# Shaping a nanobody against a YtkA-like domain

The target, a bacterial YtkA-like domain-containing protein: MKALLMGMLLLGATPSAAPDAGSDAGQVSVATTVGTVASASGRLRVEVLSSMTPLRRGVQVFQVRVTDAASGKPVPGVVLSVQPWMPAMGHGISEVPRVTAREPGTFEVSDADLFMPGVWELRLTLKGAVEDSATVTLKLGR

The starting nanobody: QVQLQESGGGLVQAGGSLRLSCAASGSDASDASMGWYRQAPGKQREFVAISYLDRTFYAGSVKGRFTISRDNAKNTVYLQMNSLEPEDTAVYYCNVVLDLKMYWGQGTQVTVSA

Backbone model:
């Protein structure tokens, strides 16, 4: 029975194609900050977030946010690369993680197979409008 | 209190093969990380291969030539080394990480002659 749909039509109010208020906000993927560091130059703030906390070994998807340390504003025009590394073990991972730009200064890092528990470094390199680096230390459980 | 015993090293001509073994004793290593590192003369110890649960990972220089495997019933990890090159000459060390503790073997020499 689709009488409910007809009730919407009888009001004649065609929502403009623009308003999406509430519907996007209702689908929350809880992303938690798992690390925040100053960049090597000190000019940038780099924040790493995950919706899979507490962190456990396996394939990760991170959000990385790069902002100007003084202003707090996103830094546009930057390309990010990521090299995961386990310092105590002296190895990284076989495949380079995929990095997808989402918003100015915001990136999704996927295919990061941090396959064993322990301390990992995310070694970040920034190129483009700003050239800089950062290292974020993460502790992964089993 | 894990003790590691490597075996299987030796002298081999380039293009040859060797199989290294490392038996762990003192604790069950089924859920441990077990792996191999090597140190050539005058160089720092470098990663070769690791096995953890259902995952394996290899250094780029050995991928496709070396195969790590394990036999949990024997508490033993193996390194099958094929298509050996003189640059593979090194002391090979077994490594085990169990309960956040890292254990090392005494090493076994592998020498690859031209």
């Amino acid at each position: 029975m689709k009488a409910l749909l007809m009730g919407m039509l009888l009001l004649g109010a065609t929502p403009s194609a623009a308003p999406d208020a509430g519907s996007d906000a209702g689908q929350v993927s809880v992303a938690t900050t798992v690390g925040t560091v100053a960049s090597a130059s000190g000019r940038l703030r780099v924040e790493v977030l995950s919706s899979m906390t507490p962190l456990r070994r396996g394939v990760q998807v991170f959000q990385v946010r790069v902002t100007d340390a003084a202003s707090g504003k996103p830094v546009p025009g930057v390309v990010l690369s990521v090299q995961p590394w386990m310092p105590a073990m002296g190895h990284g991972i076989s495949e380079v993680p995929r990095v997808t730009a989402r918003e100015p200064g915001t990136f999704e890092v996927s295919d990061a197979d941090l396959f064993m528990p322990g301390v990992w470094e995310l070694r970040l390199t920034l190129k483009g409008a700003v050239e800089d680096s950062a290292t974020v230390t993460l502790k992964l459980g089993r | 209190q894990v003790q590691l015993q490597e075996s299987g090293g030796g002298l081999v001509q380039a293009g040859g093969s060797l199989r290294l073994s490392c038996a762990a004793s003192g604790s069950d290593a089924s859920d441990a990380s077990m792996g191999w590192y090597r140190q050539a003369p005058g160089k720092q110890r470098e990663f070769v291969a690791i096995s953890y649960l259902d995952r394996t990972f290899y250094a780029g220089s050995v991928k496709g030539r070396f195969t790590i495997s394990r036999d949990n019933a024997k508490n033993t990890v193996y390194l099958q080394m094929n298509s050996l090159e003189p640059e593979d000459t090194a002391v090979y060390y077994c490594n085990v990480v169990l309960d956040l503790k890292m254990y090392w073997g005494q090493g076994t020499q592998v020498t690859v002659s031209a």

The site lies in the target's loops: the stretch from A88 to S94, a largely hydrophobic patch at F115, M116 and P117, and the charged R57, D113 and R142. The binder's framework residues Y37 and F47 meet target M89 and H91, V97 of CDR3 also touches M89, and CDR2 supplies the other main contacts.

Numbering is sequential along each chain, with no antibody scheme. All structures and binding outcomes here are computed predictions, not measurements. Every mutation is in the binder, and each design is compared with the reference, the best design up to that point.

## 1. I50V + Y52T

Binder I50 rests on target F115 and M116, and Y52 on target R57, M116 and P117. Would I50V + Y52T be a step backward?

Yes, predicted binding worsens sharply, and no reliable pose emerges. Both side chains shrink, which may leave the hydrophobic patch poorly covered, but their effects cannot be separated.

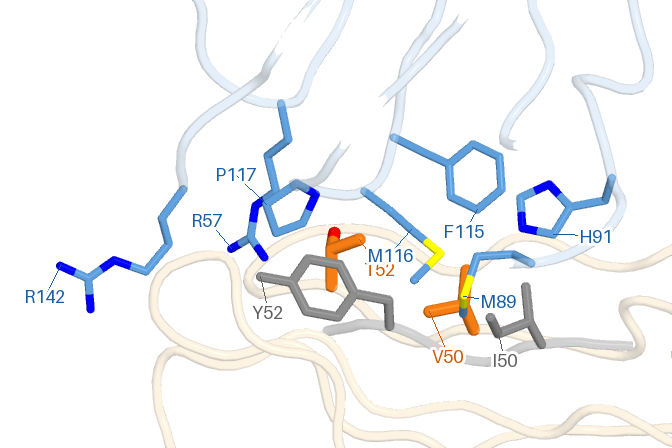
I50V + Y52T near target F115, M116 and P117, with old side chains gray, new ones orange and target residues blue. Throughout, dashed lines are the polar contacts of just the one model drawn; the text follows the consensus of the predictions, so the two can differ.

## 2. Y52V

Is Y52V alone, replacing the ring that touches target R57, M116 and P117, going to bind worse?

Yes, far worse in the prediction, again without a dependable pose. Valine probably offers neither tyrosine's reach nor a polar group to compensate.

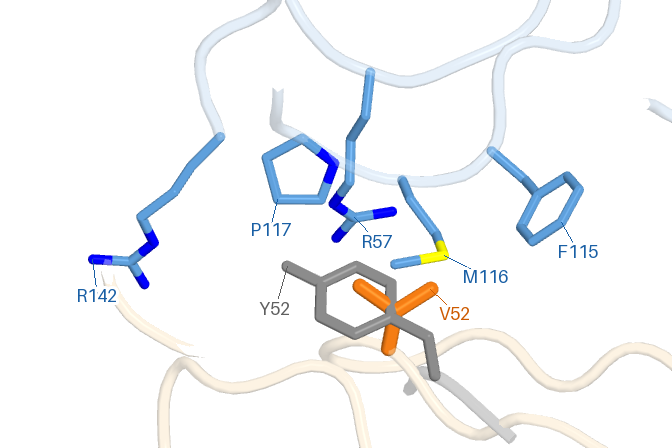
Y52V beside target R57, M116 and P117.

## 3. R55G + F57L

Binder R55 forms a salt bridge with target D113 and touches F115, while binder F57 covers target H91 through S94 and F115. Is binding preserved, improved or reduced following R55G + F57L?

Predicted binding is reduced. G55 makes no lasting contact, and L57 keeps only target H91 and S94. Some packing appears at target M116 and P117, but it apparently cannot offset the lost salt bridge and weaker hold on F115.

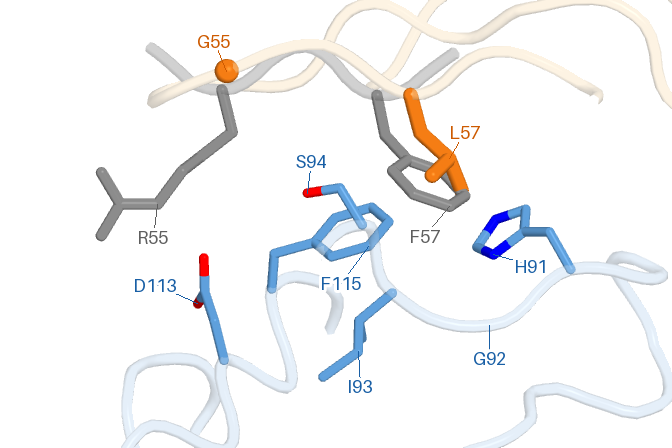
R55G + F57L with target H91, S94, D113 and F115.

## 4. S33D + F57Y

Binder S33 in CDR1 grazes target M89 and M116, and F57 spans the target's H91–S94 stretch and F115. Does binding survive S33D + F57Y intact?

No, it is predicted to weaken. D33 forms salt bridges with target R57 and R142, and Y57 hydrogen-bonds to the S94 backbone, but the pose shifts. Binder Y37 loses its bond to the M89 backbone, and Y52 leaves M116 and P117. The new pairings seem to cost more than they bring.

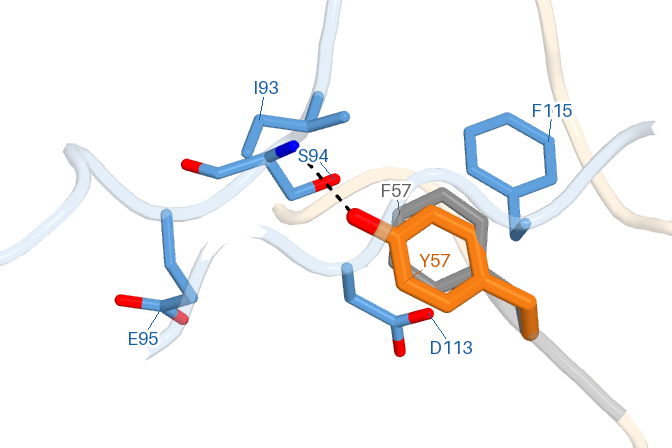
F57Y near target S94, D113 and F115, with the old binder laid onto the new pose.

## 5. D31E + Y52R

Binder D31 only brushes target R142, whereas Y52 lies against target R57, M116 and P117. Is D31E + Y52R a stronger or weaker binder than the reference?

It is predicted to be much weaker, with no credible pose. A positive charge beside target R57 could be repelled, although D31E may contribute too.

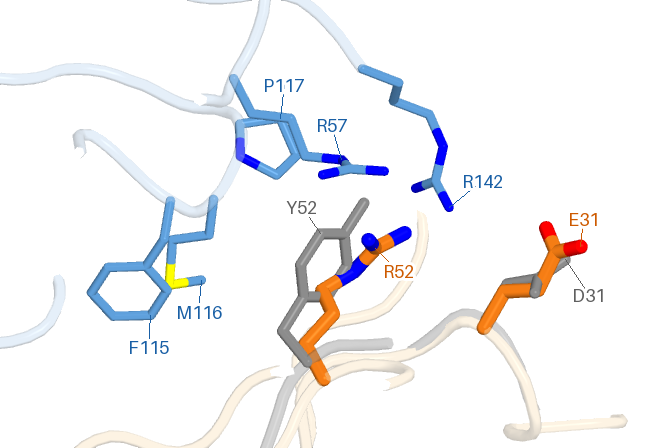
D31E + Y52R near target R57 and R142, with the variant laid onto the earlier design's pose.

## 6. L53F

Binder L53 hardly reaches target R57. Quick check on L53F: gain, loss or wash?

A predicted wash. F53 does settle against that arginine, but this contact appears to add little. L53 stays.

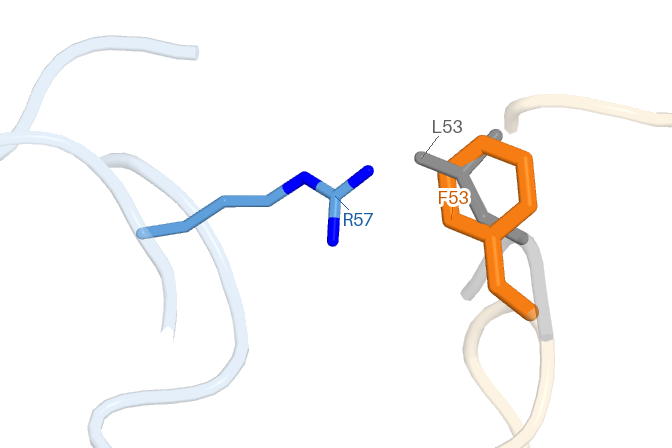
L53F beside target R57.

## 7. F57Y

Binder F57 contacts target H91 through S94 and F115. Would F57Y on its own be a step backward?

No, the prediction is more like standing still. Y57 keeps only target S94 and F115, yet is tolerated. This suggests that the loss in design 4 comes from S33D or from the combination. The reference keeps F57.

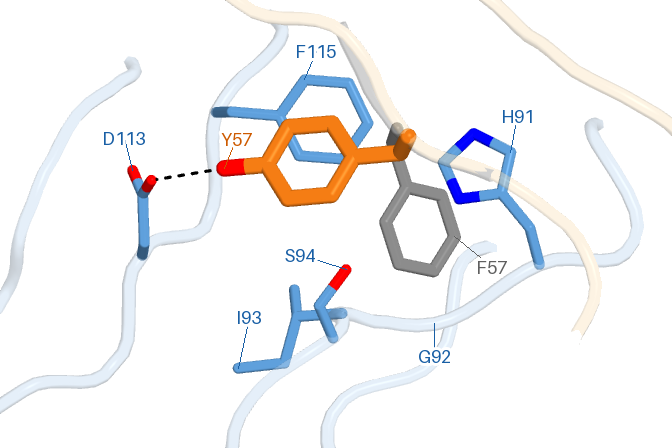
F57Y with target H91, S94 and F115.

## 8. Y52W + R55K

Binder Y52 touches target R57, M116 and P117, and R55 pairs with target D113. Is Y52W + R55K going to bind worse?

Yes, it is predicted to be far worse, and no trustworthy pose is found. Lysine preserves the charge, so the bulky tryptophan is the likelier cause, though it is not tested alone.

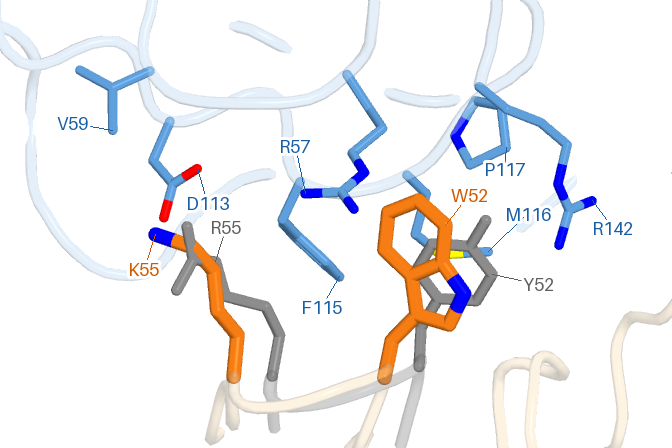
Y52W + R55K among target R57, D113, F115 and P117.

## 9. Y52S + F57L

The binder's Y52 ring covers target R57, M116 and P117, and its F57 ring covers H91 through S94 and F115. Is binding preserved, improved or reduced following Y52S + F57L?

Predicted binding is improved, and both mutations enter the reference. S52 hydrogen-bonds to target R57 and the F115 backbone, while L57 contacts H91, I93, S94 and F115. The backbone of binder D31 also bonds to target R57. Serine may make up for the ring with polar bonds that valine cannot form, but neither mutation can claim the gain alone.

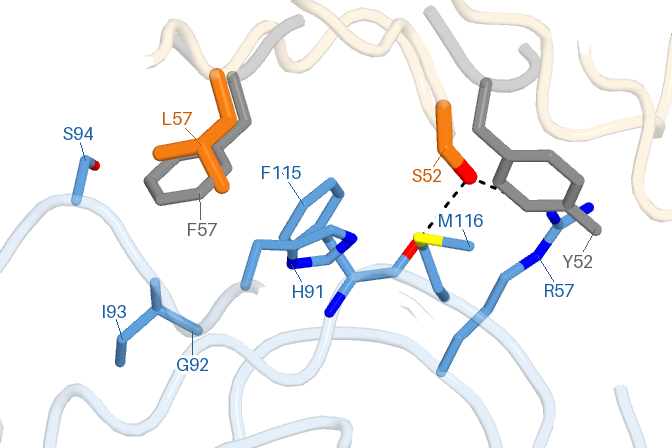
Y52S + F57L with target R57, H91, I93, S94 and F115.

## 10. R55K + M102Q

Binder R55 pairs with target D113 and leans on F115, and M102 in CDR3 touches target M89. Does binding survive R55K + M102Q intact?

Yes, and it is predicted to improve, so both are carried forward. K55 keeps the arginine's contacts. Q102 stays against target M89 and adds a hydrogen bond to the A88 backbone, which methionine could not donate. That bond is a plausible source of the gain, though K55 may share in it.

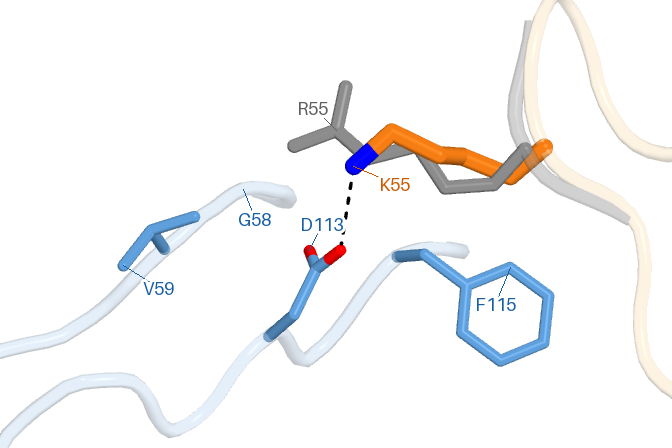
R55K with target D113 and F115.

## 11. L53Q + L57F

Binder L53 now rests on target R57, and binder L57 on target H91, I93, S94 and F115. Is L53Q + L57F stronger or weaker than the reference?

Much weaker, by prediction. Q53 still touches target R57, but F57 contacts D113 and F115 and abandons the H91–S94 stretch. Binder Y37 loses its backbone bond to target M89, and V97 leaves that residue too. The pair seems to unsettle the wider interface.

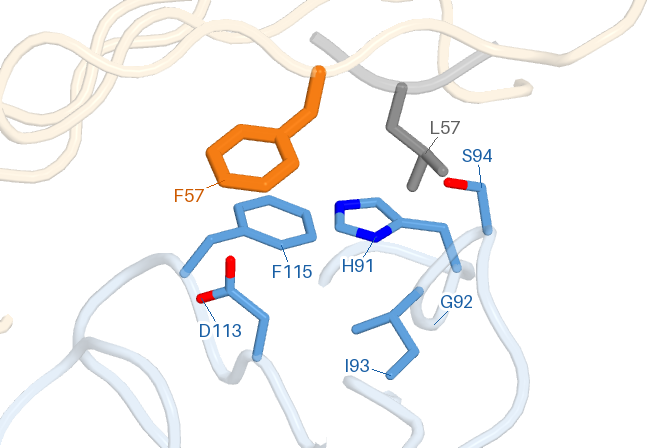
L57F with target H91, I93, S94, D113 and F115.

## 12. L57S

Binder L57 links target F115 with H91, I93 and S94. Is L57S a gain, a loss or a wash?

A large predicted loss, with no convincing pose. Serine is probably too small and polar to fill the space between these target loops.

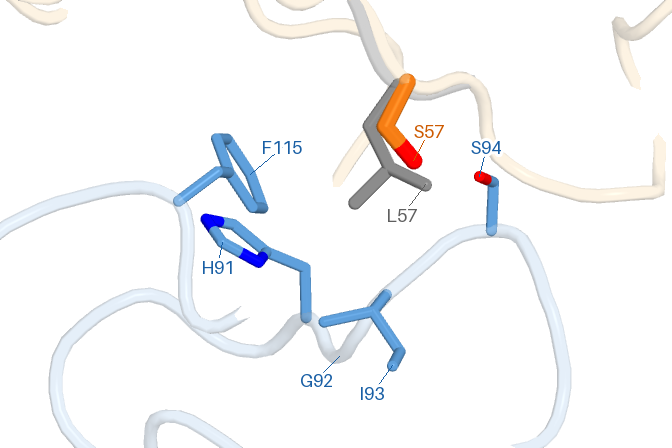
L57S near target H91, I93, S94 and F115, with the variant laid onto the earlier design's pose.

## 13. S52Y

In the current reference, binder S52 simply sits against target F115. Would S52Y be a step backward?

No, it is a predicted step forward and becomes the reference. Y52 reaches target R57, F115, M116 and P117, apparently outweighing contacts lost by binder L53, V97 and Q102. Tyrosine beats serine in this setting, which hints that F57L drives the gain in design 9.

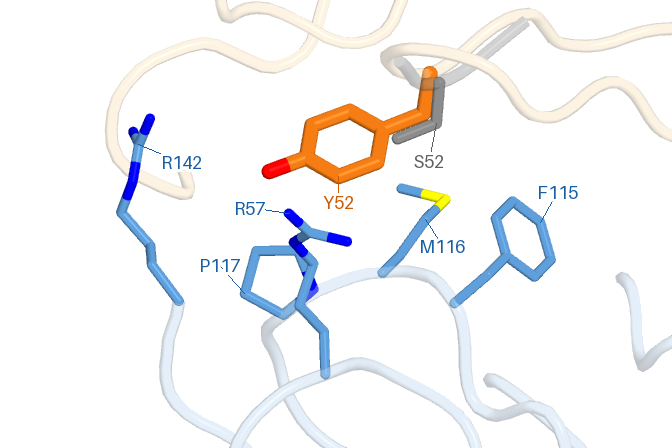
S52Y with target R57, F115, M116 and P117.

## 14. L53D + L57A

Binder L53 now only skims target R57, while binder L57 touches target H91, I93, S94 and F115. Is L53D + L57A going to bind worse?

Yes, predicted binding falls steeply. D53 gains a salt bridge with target R57, but A57 retains only F115. Together with design 12, this points to a need for bulk at binder position 57, although D53 is not cleared.

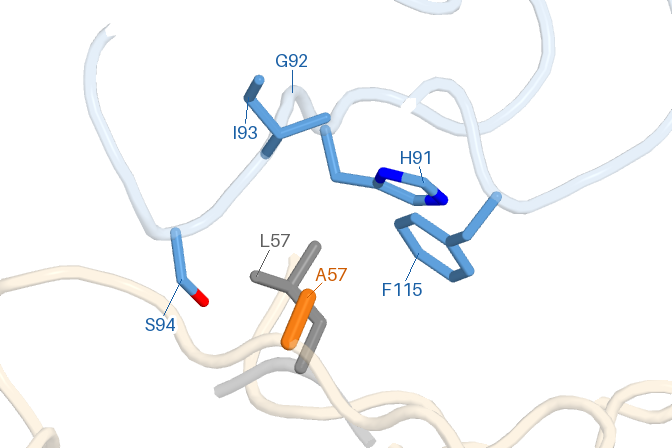
L57A with target H91, I93, S94 and F115.

## 15. Y52F + L57F

Binder Y52 covers target R57 and F115 through P117, and binder L57 meets H91, I93, S94 and F115. Is binding preserved, improved or reduced following Y52F + L57F?

It is predicted to be greatly reduced. F52 loses only target F115, and F57 even adds G92, so the contacts do not explain a drop this large. The missing hydroxyl, the larger residue at binder position 57, or both could matter.

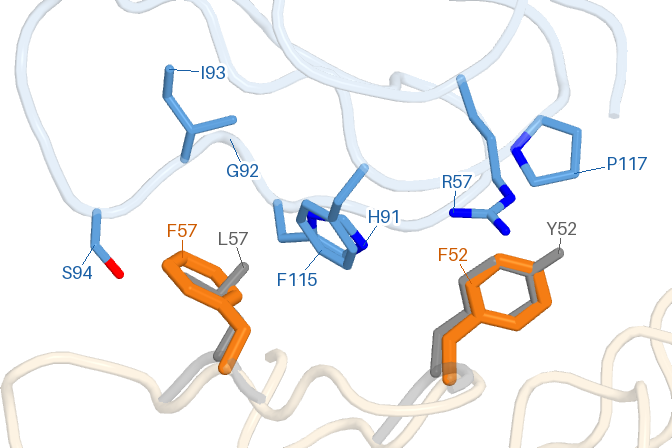
Y52F + L57F with target R57, H91, G92, F115 and P117.

## 16. I50F

Binder I50 nestles against target H91, F115 and M116. Does binding survive I50F intact?

No, it weakens markedly in the prediction. F50 keeps target F115 and M116 but loses H91, and binder L57 comes off F115. The ring probably crowds a space that isoleucine fits.

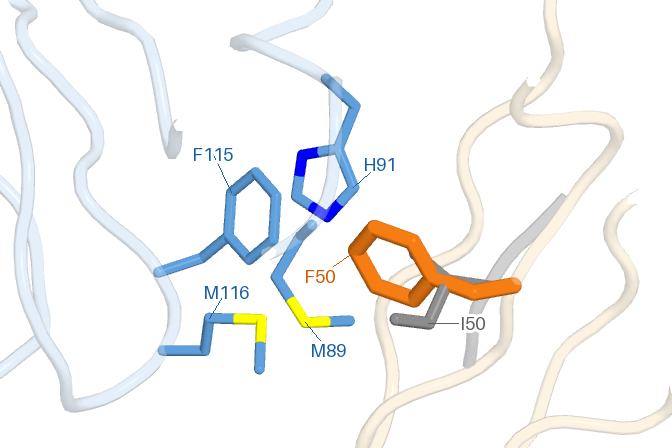
I50F with target H91, F115 and M116.

## 17. L100S

Binder L100 in CDR3 makes only glancing contact with target P117 and G118. Is L100S stronger or weaker than the reference?

Neither: predicted binding is about on par. S100 has no persistent contact, suggesting that this edge position contributes little. L100 stays.

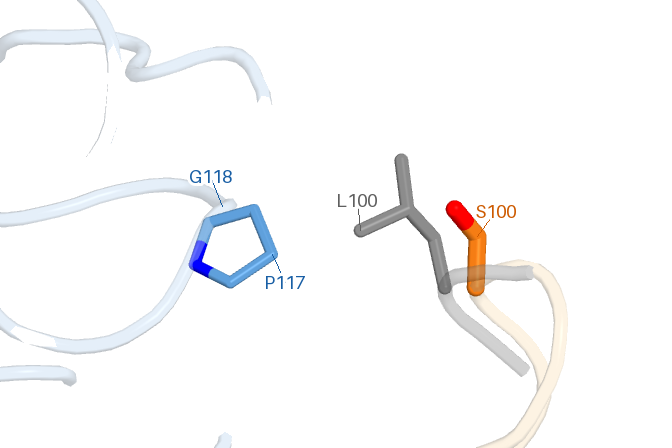
L100S near target P117 and G118.

## What this target wants

Design 13 is the best overall. It differs from the start by R55K + F57L + M102Q, has a confidently modelled interface, and is predicted to bind far better.

Its sequence: QVQLQESGGGLVQAGGSLRLSCAASGSDASDASMGWYRQAPGKQREFVAISYLDKTLYAGSVKGRFTISRDNAKNTVYLQMNSLEPEDTAVYYCNVVLDLKQYWGQGTQVTVSA

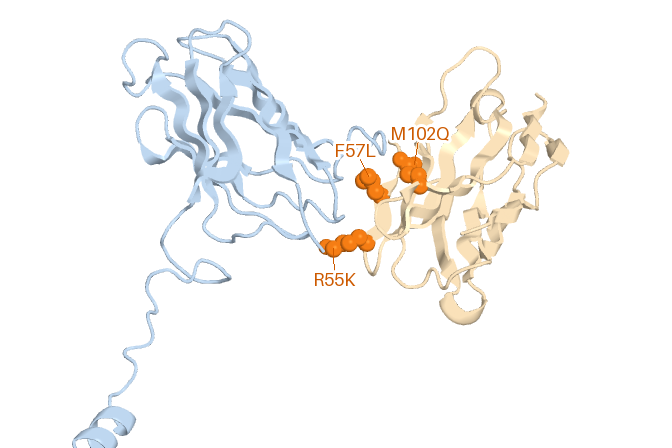
The final complex, with the target pale blue, the binder pale orange and side chains that differ from the start as orange spheres.

The predictions favor a closely fitted CDR2 around target F115. Binder position 50 suits isoleucine over a bulky ring. Position 52 does best with tyrosine spanning target R57 and F115 through P117. Serine is workable there alongside L57, but valine is not, and designs with threonine, arginine, tryptophan or phenylalanine fare badly, each with a second mutation.

Binder position 55 appears to want a positive charge facing target D113. Position 57 needs a substantial hydrophobic side chain reaching the target's H91–S94 stretch, with leucine in the best designs and small residues to be avoided. On the target's A88–H91 side, the best design keeps binder Y37, F47 and V97 and adds Q102 to bond with the A88 backbone.

Binder positions 53 and 100 show some tolerance, but no gain. Extra salt bridges to the target's arginines appear only in designs predicted to bind worse, so the predictions favor protecting the hydrophobic packing and the Y37 bond to target M89 over adding charge.